The target was a DUF2577 domain-containing protein from Paenibacillaceae.

Target sequence: MSINDAVKQIVKHSFEAQQLTKAMYGTVSSAEPLEVTIEQRFTITEEFLTVPEHLTSQELELEGKRIFLRRGLTVGDKLILLRSEGGSPYVVIGRLET

Starting minibinder: GREELVELLRSRPRRLPSLPALRRFFSSVLRRAGVEVDDVDVDRVAIAVYRDDLERTREALREIFSEEALERVVRVARELS

In silico complex, binder last:
């Protein structure tokens, strides 16, 4: 092992040990109440999830009619999430196309 | 063993009343015990403890640790308590 290789391993270990945010994948397993199964191992409920507004349903009521502008999360949606140390443990970044 | 770890983890919420603090405590115990556990499994235990869900906590600990690893984790958790 060269000195350069040893330095690279030390730097990599330091970043991994200090990593406060990690990208993860999940699947919506329930929409109401919202539940997301993380990497097919653990289902987390909405109090531990942060969902940005662009992933929530948006509708208007106009003259007694409902107009849907944006669909929310639905069962089967594949998600990318961030795992965070300093706040809500999981933040939904986005929905993946299948 | 497992029941002792459950009690040690449950006693921390009164002094560390946040999920991030529980995650950090449990992760530091694992690191010092030399036991590698996936972040998802750390969160599974931490969230179960945070919710005071004894059955989920016991289930997670049973599924995550061998008896040997559990003994090391308990020893470290006791020292850091």
């Amino acid at each position: 092992m060269s000195i350069n290789d040893a330095v690279k391993q030390i730097v990599k270990h330091s970043f991994e040990a200090q990593q406060l945010t990690k990208a993860m994948y999940g699947t919506v397993s329930s929409a109401e109440p919202l539940e997301v199964t993380i990497e097919q191992r653990f289902t987390i409920t909405e109090e531990f999830l942060t969902v940005p507004e662009h992933l929530t349903s948006q509708e208007l009521e106009l003259e007694g009619k409902r107009i849907f502008l944006r669909r929310g999360l639905t069962v089967g949606d594949k998600l990318i999430l961030l795992r965070s140390e300093g706040g809500s443990p999981y933040v939904v970044i986005g929905r993946l196309e299948t | 063993g497992r029941e002792e770890l459950v009690e040690l983890l449950r006693s921390r919420p009164r002094r560390l009343p946040s999920l991030p603090a529980l995650r950090r405590f449990f992760s530091s115990v694992l690191r010092r015990a030399g036991v590698e556990v996936d972040d998802v499994d750390v969160d599974r235990v931490a969230i179960a403890v945070y919710r005071d869900d004894l059955e989920r906590t016991r289930e997670a600990l049973r599924e995550i640790f061998s008896e040997e690893a559990l003994e090391r984790v308990v020893r470290v958790a006791r020292e850091l308590s």

All structures and effects on binding here came from computer prediction, and none was measured.

## Trial 1: R23K, D39R, R44Q

The binder's Arg23 hydrogen-bonded to the target's Ser84 backbone, its Asp39 formed salt bridges with target Lys22 and Arg83, and its Arg44 lay against target Phe42. In simulations, the variant was predicted to bind far less favorably than the parent sequence, here the starting design. No reliable pose emerged. Putting arginine beside two positive target residues probably caused repulsion, though the other edits may have contributed.

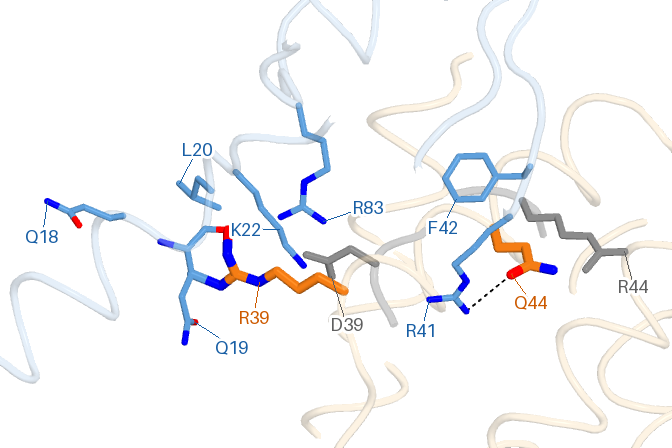
D39R and R44Q near target Lys22, Phe42 and Arg83, with old side chains gray, new ones orange and target residues blue. The close-ups each come from a single predicted structure, whose polar contacts are dashed; the discussion ignores those that don't recur across predictions.

## Trial 2: R23W, D43E, I47A

Alongside Arg23, this trial changed the binder's Asp43, which bonded to target Arg83 and Tyr90, and its Ile47, which nestled against target Phe42, Ile44 and Phe48. Predicted affinity worsened sharply, and the binder could not be placed with confidence. Alanine may have left a hydrophobic patch uncovered, while glutamate, despite keeping the charge, may have been too long.

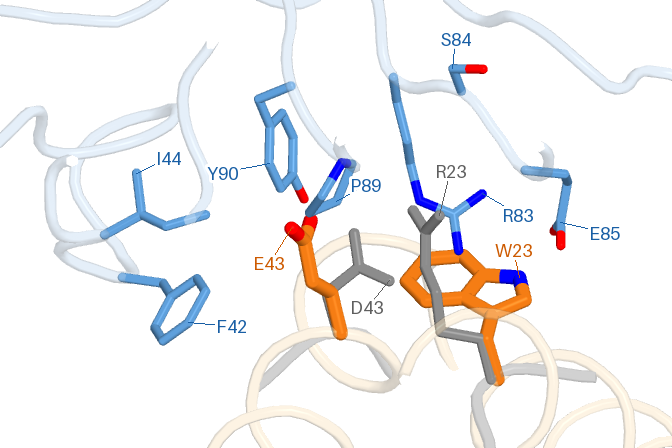
R23W and D43E, laid onto the parent's pose, near target Arg83, Ser84 and Tyr90.

## Trial 3: P20E, V40Y

The binder's Pro20 only grazed target Glu85 and Gly87, while its Val40 sat against target Met24, Arg41 and Phe42. The computed outcome was a decline in binding, with an uncertain pose. Glutamate might have been repelled by Glu85, or tyrosine might have been too bulky for valine's place.

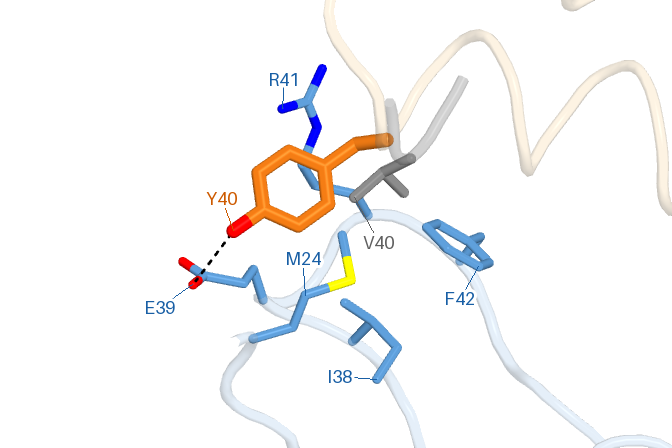
V40Y near target Met24, Arg41 and Phe42.

## Trial 4: R23H, D41A, V42R

Besides Arg23, the edits replaced the binder's Asp41, salt-bridged to target Arg41, and its Val42, which had no steady target contact. With these edits, predicted binding appeared greatly diminished. The model settled on no dependable arrangement. Alanine could not keep the salt bridge, and histidine lacked arginine's reach, so either might have mattered.

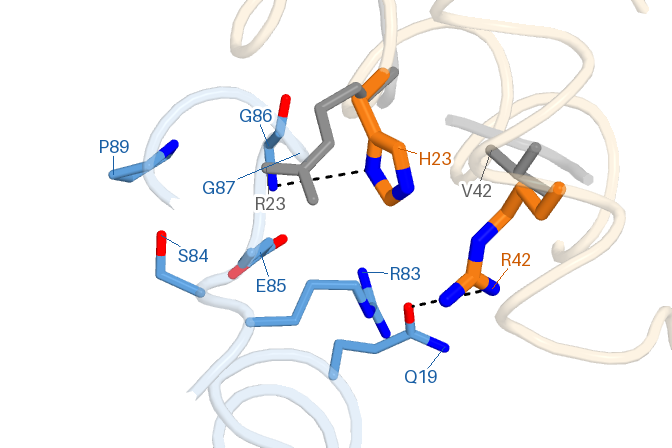
R23H and V42R near target Gln19, Arg83 and Ser84.

## Trial 5: P20E, D41E, R51H

P20E returned, with a lengthening of the binder's Asp41, partner of target Arg41, and a swap of its Arg51, which rested on target Phe48. When assessed, the variant was predicted to bind less strongly than the parent sequence. Its pose was unresolved. Both P20E variants had now fallen short, consistent with repulsion from target Glu85, but neither isolated that edit.

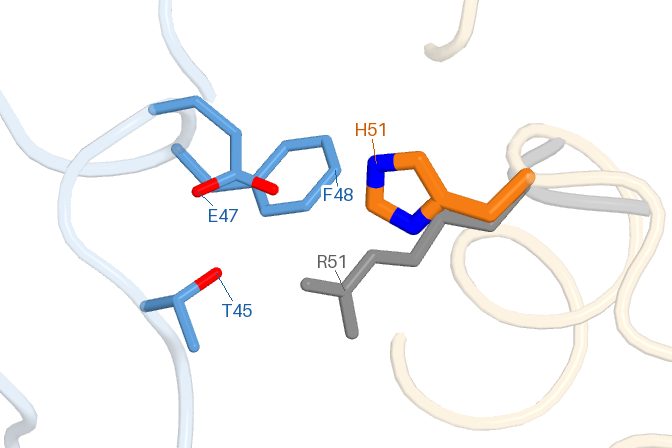
R51H, laid onto the parent's pose, near target Thr45, Glu47 and Phe48.

## Trial 6: P20F, I47Y

Aromatic rings replaced the binder's Pro20, at the edge of the target's Glu85 loop, and its Ile47, on the hydrophobic patch around target Phe48. Versus the parent sequence, the variant was predicted to be the stronger binder, and both edits were carried forward.

Phe20 spread across target Glu85, Gly86, Gly87 and Pro89. Tyr47 kept isoleucine's partners and added a hydrogen bond to target Thr45. The binder's Asp43 also reached target Phe42, while its Arg51 left target Phe48. Glycines leave the backbone exposed for a flat ring to cover, so extra buried surface plausibly helped, though the credit could not be divided.

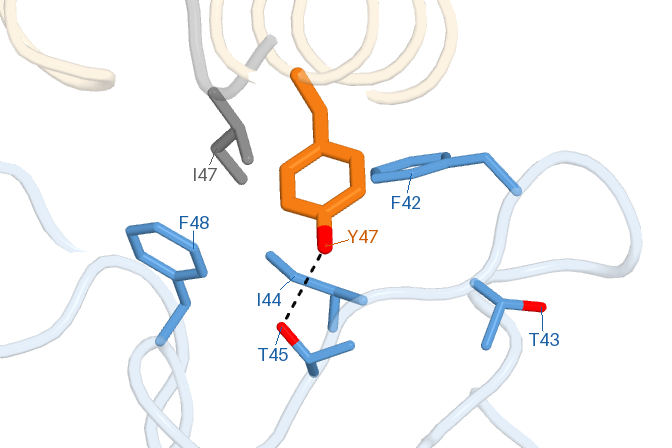
I47Y near target Phe42, Ile44, Thr45 and Phe48.

## Trial 7: D39Q, Y47E, Y50I

The binder's Asp39 paired with target Lys22 and Arg83, its Tyr47 covered the hydrophobic patch, and its Tyr50 leaned on target Phe48. The simulated variant was expected to bind much less favorably than the parent sequence and had no trustworthy pose. Likely costs included losing Asp39's charge and pushing a glutamate onto a nonpolar surface.

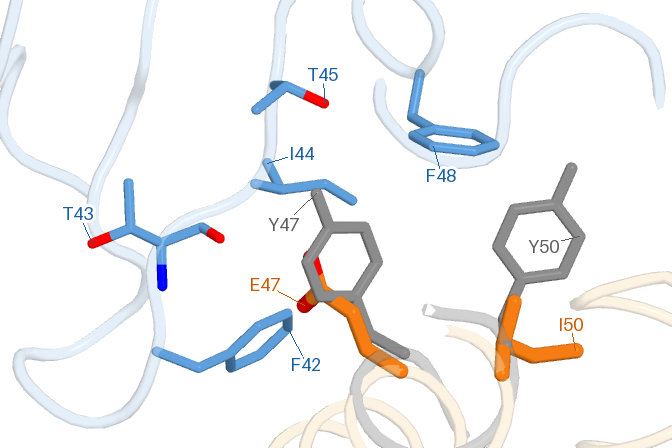
Y47E and Y50I, laid onto the parent's pose, near target Phe42, Ile44 and Phe48.

## Trial 8: F20Y, R51H

The binder's Phe20 covered the target loop from Glu85 to Pro89, and its Arg51 just brushed target Thr45 and Glu47. Modelled affinity worsened. Tyr20 touched Glu85 and hydrogen-bonded to its backbone but lost the rest of the loop, while His51 skimmed target Glu47 and Phe48. The new bond may not have repaid the lost packing, although R51H could have shared the blame.

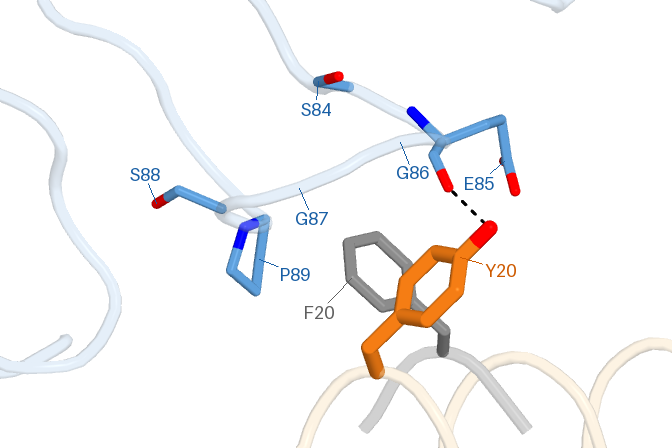
F20Y beside the target loop from Ser84 to Pro89.

## Trial 9: L19F

A single edit enlarged the binder's Leu19, which touched target Phe48 and Pro89. The predicted result was an improvement in binding, and the variant became the parent sequence. Phe19 kept the same partners, while the binder's Tyr47 lost its hydrogen bond to target Thr45. The contacts alone did not explain the gain, but a ring may have fitted better against the target's phenylalanine and proline rings.

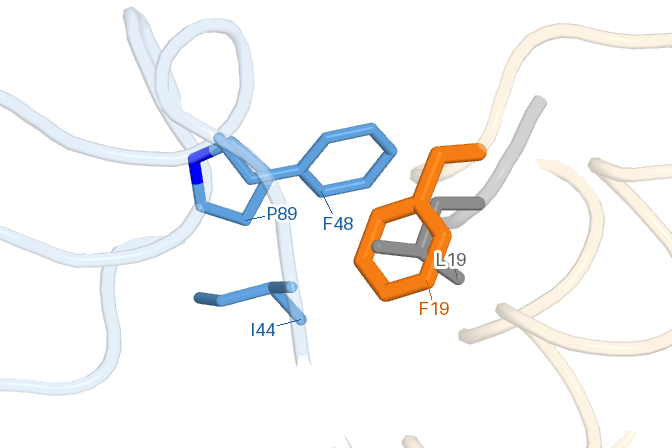
L19F near target Ile44, Phe48 and Pro89.

## Trial 10: V40W

The binder's Val40 was tucked against target Met24, Glu39, Arg41 and Phe42. With tryptophan there, computed binding appeared diminished. Trp40 lost Phe42, and target Arg41 lost both its salt bridge with binder Asp38 and its packing with binder Asp41. Together with the earlier V40Y variant, this suggested that the site had little room for a large ring.

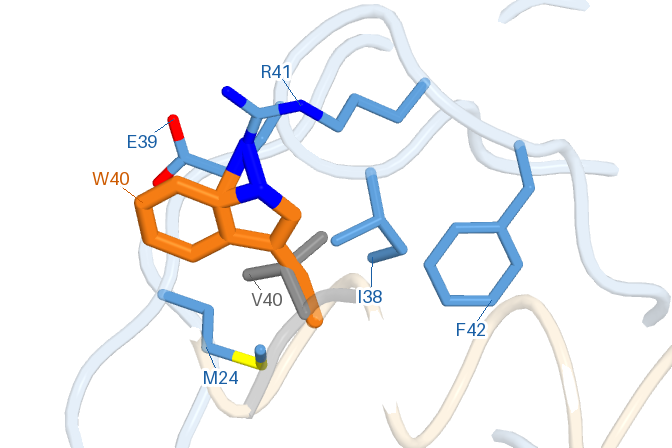
V40W near target Met24, Glu39, Arg41 and Phe42.

## Trial 11: R23K

In the parent sequence, the binder's Arg23 lay against target Arg83 despite their like charges, hydrogen-bonded to the target's Ser84 backbone and formed a salt bridge with target Glu85. Assessed alone, R23K was predicted to bind less strongly.

Lys23 retained only the unfavorable closeness to Arg83. The binder's Asp43 lost packing with target Arg83 and Tyr90, and its Phe20 traded target Gly87 for Ser84. Positive charge was apparently not enough: arginine's flat guanidinium group can stack and donate several hydrogen bonds at once.

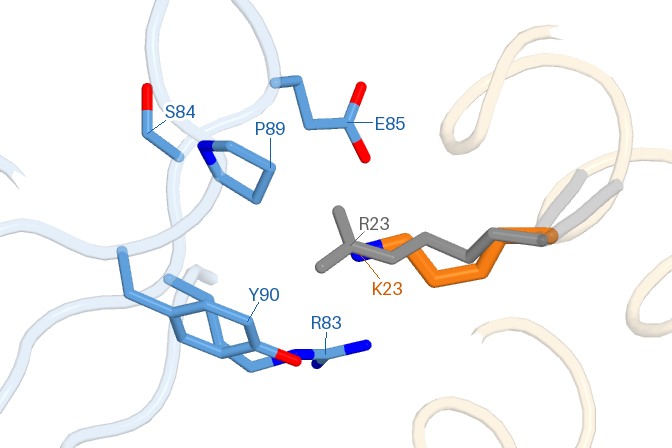
R23K near target Arg83, Ser84 and Glu85.

## Trial 12: P13K, R44M, R51K

The binder's Pro13 made no lasting target contact, its Arg44 lay against target Arg41 and Phe42, and its Arg51 only grazed target Thr45. Versus the parent sequence, the variant was expected to be the stronger binder, and all three edits were kept.

Lys13 stayed clear of the target, Met44 preserved arginine's packing, and Lys51 formed a salt bridge with target Glu47. Target Arg41 gained a salt bridge with binder Glu63, losing the one with binder Asp38 and its packing with binder Asp41. The binder's Val40 also let go of target Glu39. Removing a positive charge beside Arg41 and pairing Glu47 were both plausible benefits, neither tested alone.

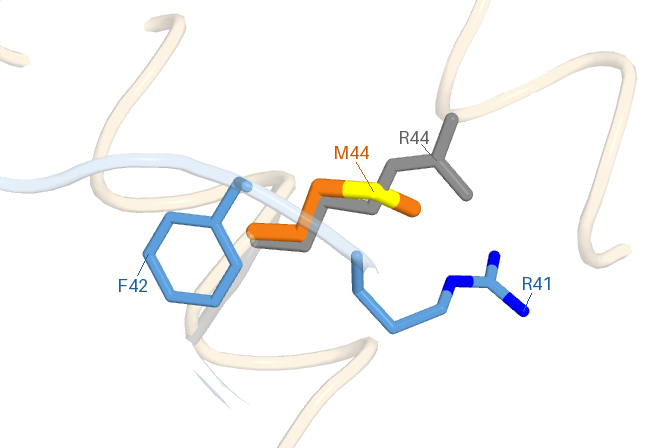
R44M near target Arg41 and Phe42.

## Trial 13: D39L, M44L, E63Q

The binder's Asp39 and Glu63 formed salt bridges with target Arg83 and Arg41, respectively, and its Met44 touched target Arg41 and Phe42. In simulations, the variant was predicted to bind less favorably than the parent sequence.

Leu39 still touched target Lys22 and Arg83 but had no charge to offer, Leu44 kept only Phe42, and Gln63 disengaged. The binder's Phe19 and Phe20 also shifted, giving up target Pro89, Glu85 and Gly86 for Tyr90, Phe48 and Ser88. The lost charge pairs were a likely cause.

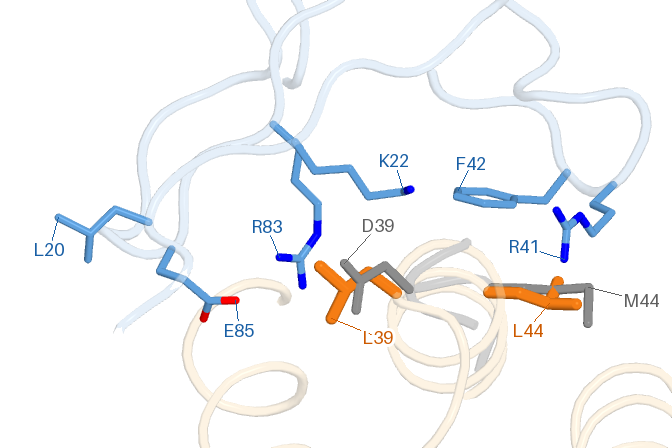
D39L and M44L near target Lys22, Arg41, Phe42 and Arg83.

## Trial 14: F19Y

This edit added a hydroxyl to the binder's Phe19, which rested against target Phe48 and Pro89. Predicted affinity fell steeply, and no convincing pose remained. Since leucine and phenylalanine had both been accommodated, the hydroxyl probably clashed or was buried without a hydrogen-bond partner.

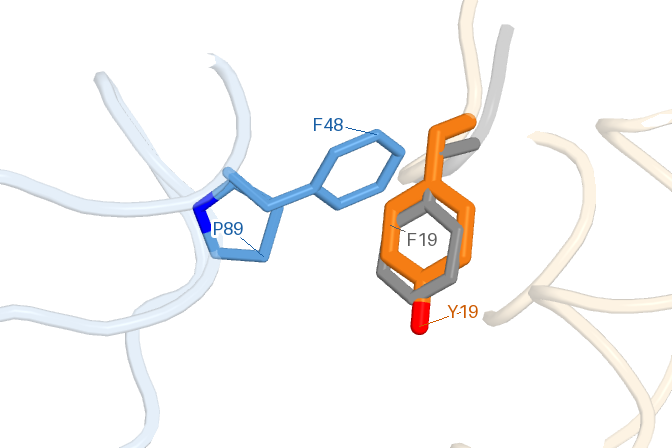
F19Y, laid onto the parent's pose, near target Phe48 and Pro89.

## Trial 15: F20R, D43Y, Y47F

The binder's Phe20 covered the glycine-rich target loop, and its Asp43 bonded to target Arg83 and Tyr90. Its Tyr47 sat on the hydrophobic patch, now hydrogen-bonding to the target's Thr45 backbone. The computed outcome was a large decline in binding, with the pose left in doubt. The edits removed a ring, a charge and a hydroxyl that all had partners, so any could have contributed.

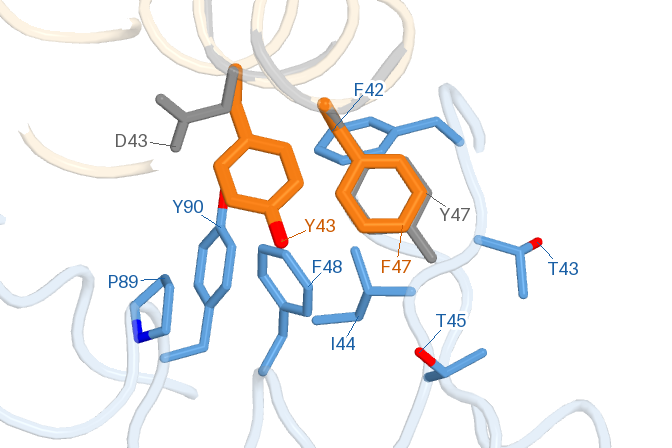
D43Y and Y47F, laid onto the parent's pose, near target Phe42, Thr45, Phe48 and Tyr90.

## Trial 16: D43W, Y47W

Tryptophan replaced both the binder's Asp43, held by target Arg83 and Tyr90, and its Tyr47, which lay on target Phe42, Ile44 and Phe48. Modelled binding appeared much diminished, and the complex could not be reliably predicted. Two bulky rings a helical turn apart probably crowded the interface, besides removing Asp43's salt bridge.

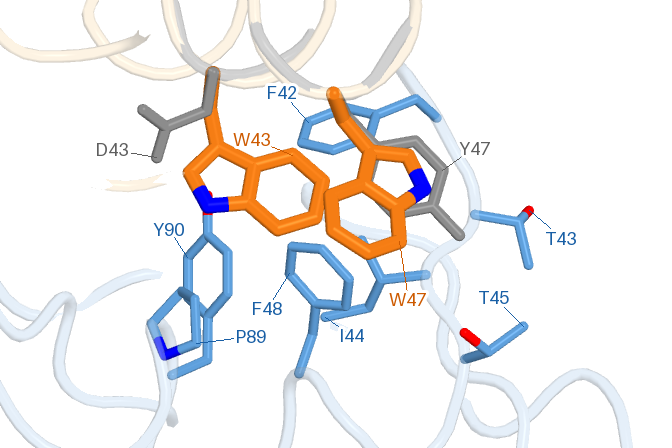
D43W and Y47W, laid onto the parent's pose, near target Phe42, Phe48 and Tyr90.

## What the predictions favored

The best design came from trial 12 and carried P13K, L19F, P20F, R44M, I47Y and R51K. It was predicted to bind far better than the starting design, with a confidently modelled interface.

Final sequence: GREELVELLRSRKRRLPSFFALRRFFSSVLRRAGVEVDDVDVDMVAYAVYKDDLERTREALREIFSEEALERVVRVARELS

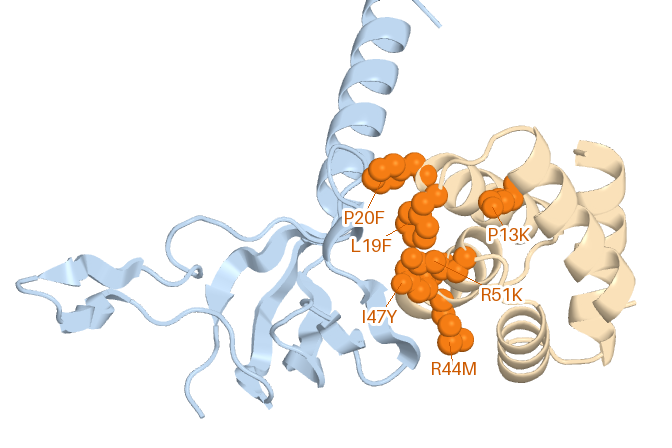
The final complex, with the target pale blue, the binder pale orange and side chains that differ from the start as orange spheres.

The predictions favored covering the target's Phe42, Ile44, Phe48 and Pro89, and its glycine-rich loop, with well-fitted rings: phenylalanine at binder positions 19 and 20, and tyrosine at 47 and 50. Near target Phe42, they favored a compact valine at binder position 40 and an uncharged methionine at 44.

Around that core, the favored design matched the target's charges, with binder Asp39 and Asp43 facing Arg83, binder Asp41 and Glu63 facing Arg41, and binder Lys51 facing Glu47. Binder position 23 was best served by arginine, which reached target Ser84 and Glu85.

The clearest things to avoid, each tested alone, were tyrosine at 19, lysine at 23 and tryptophan at 40. Every variant that replaced Asp39 or Asp43 was also predicted to bind worse, though always alongside other edits.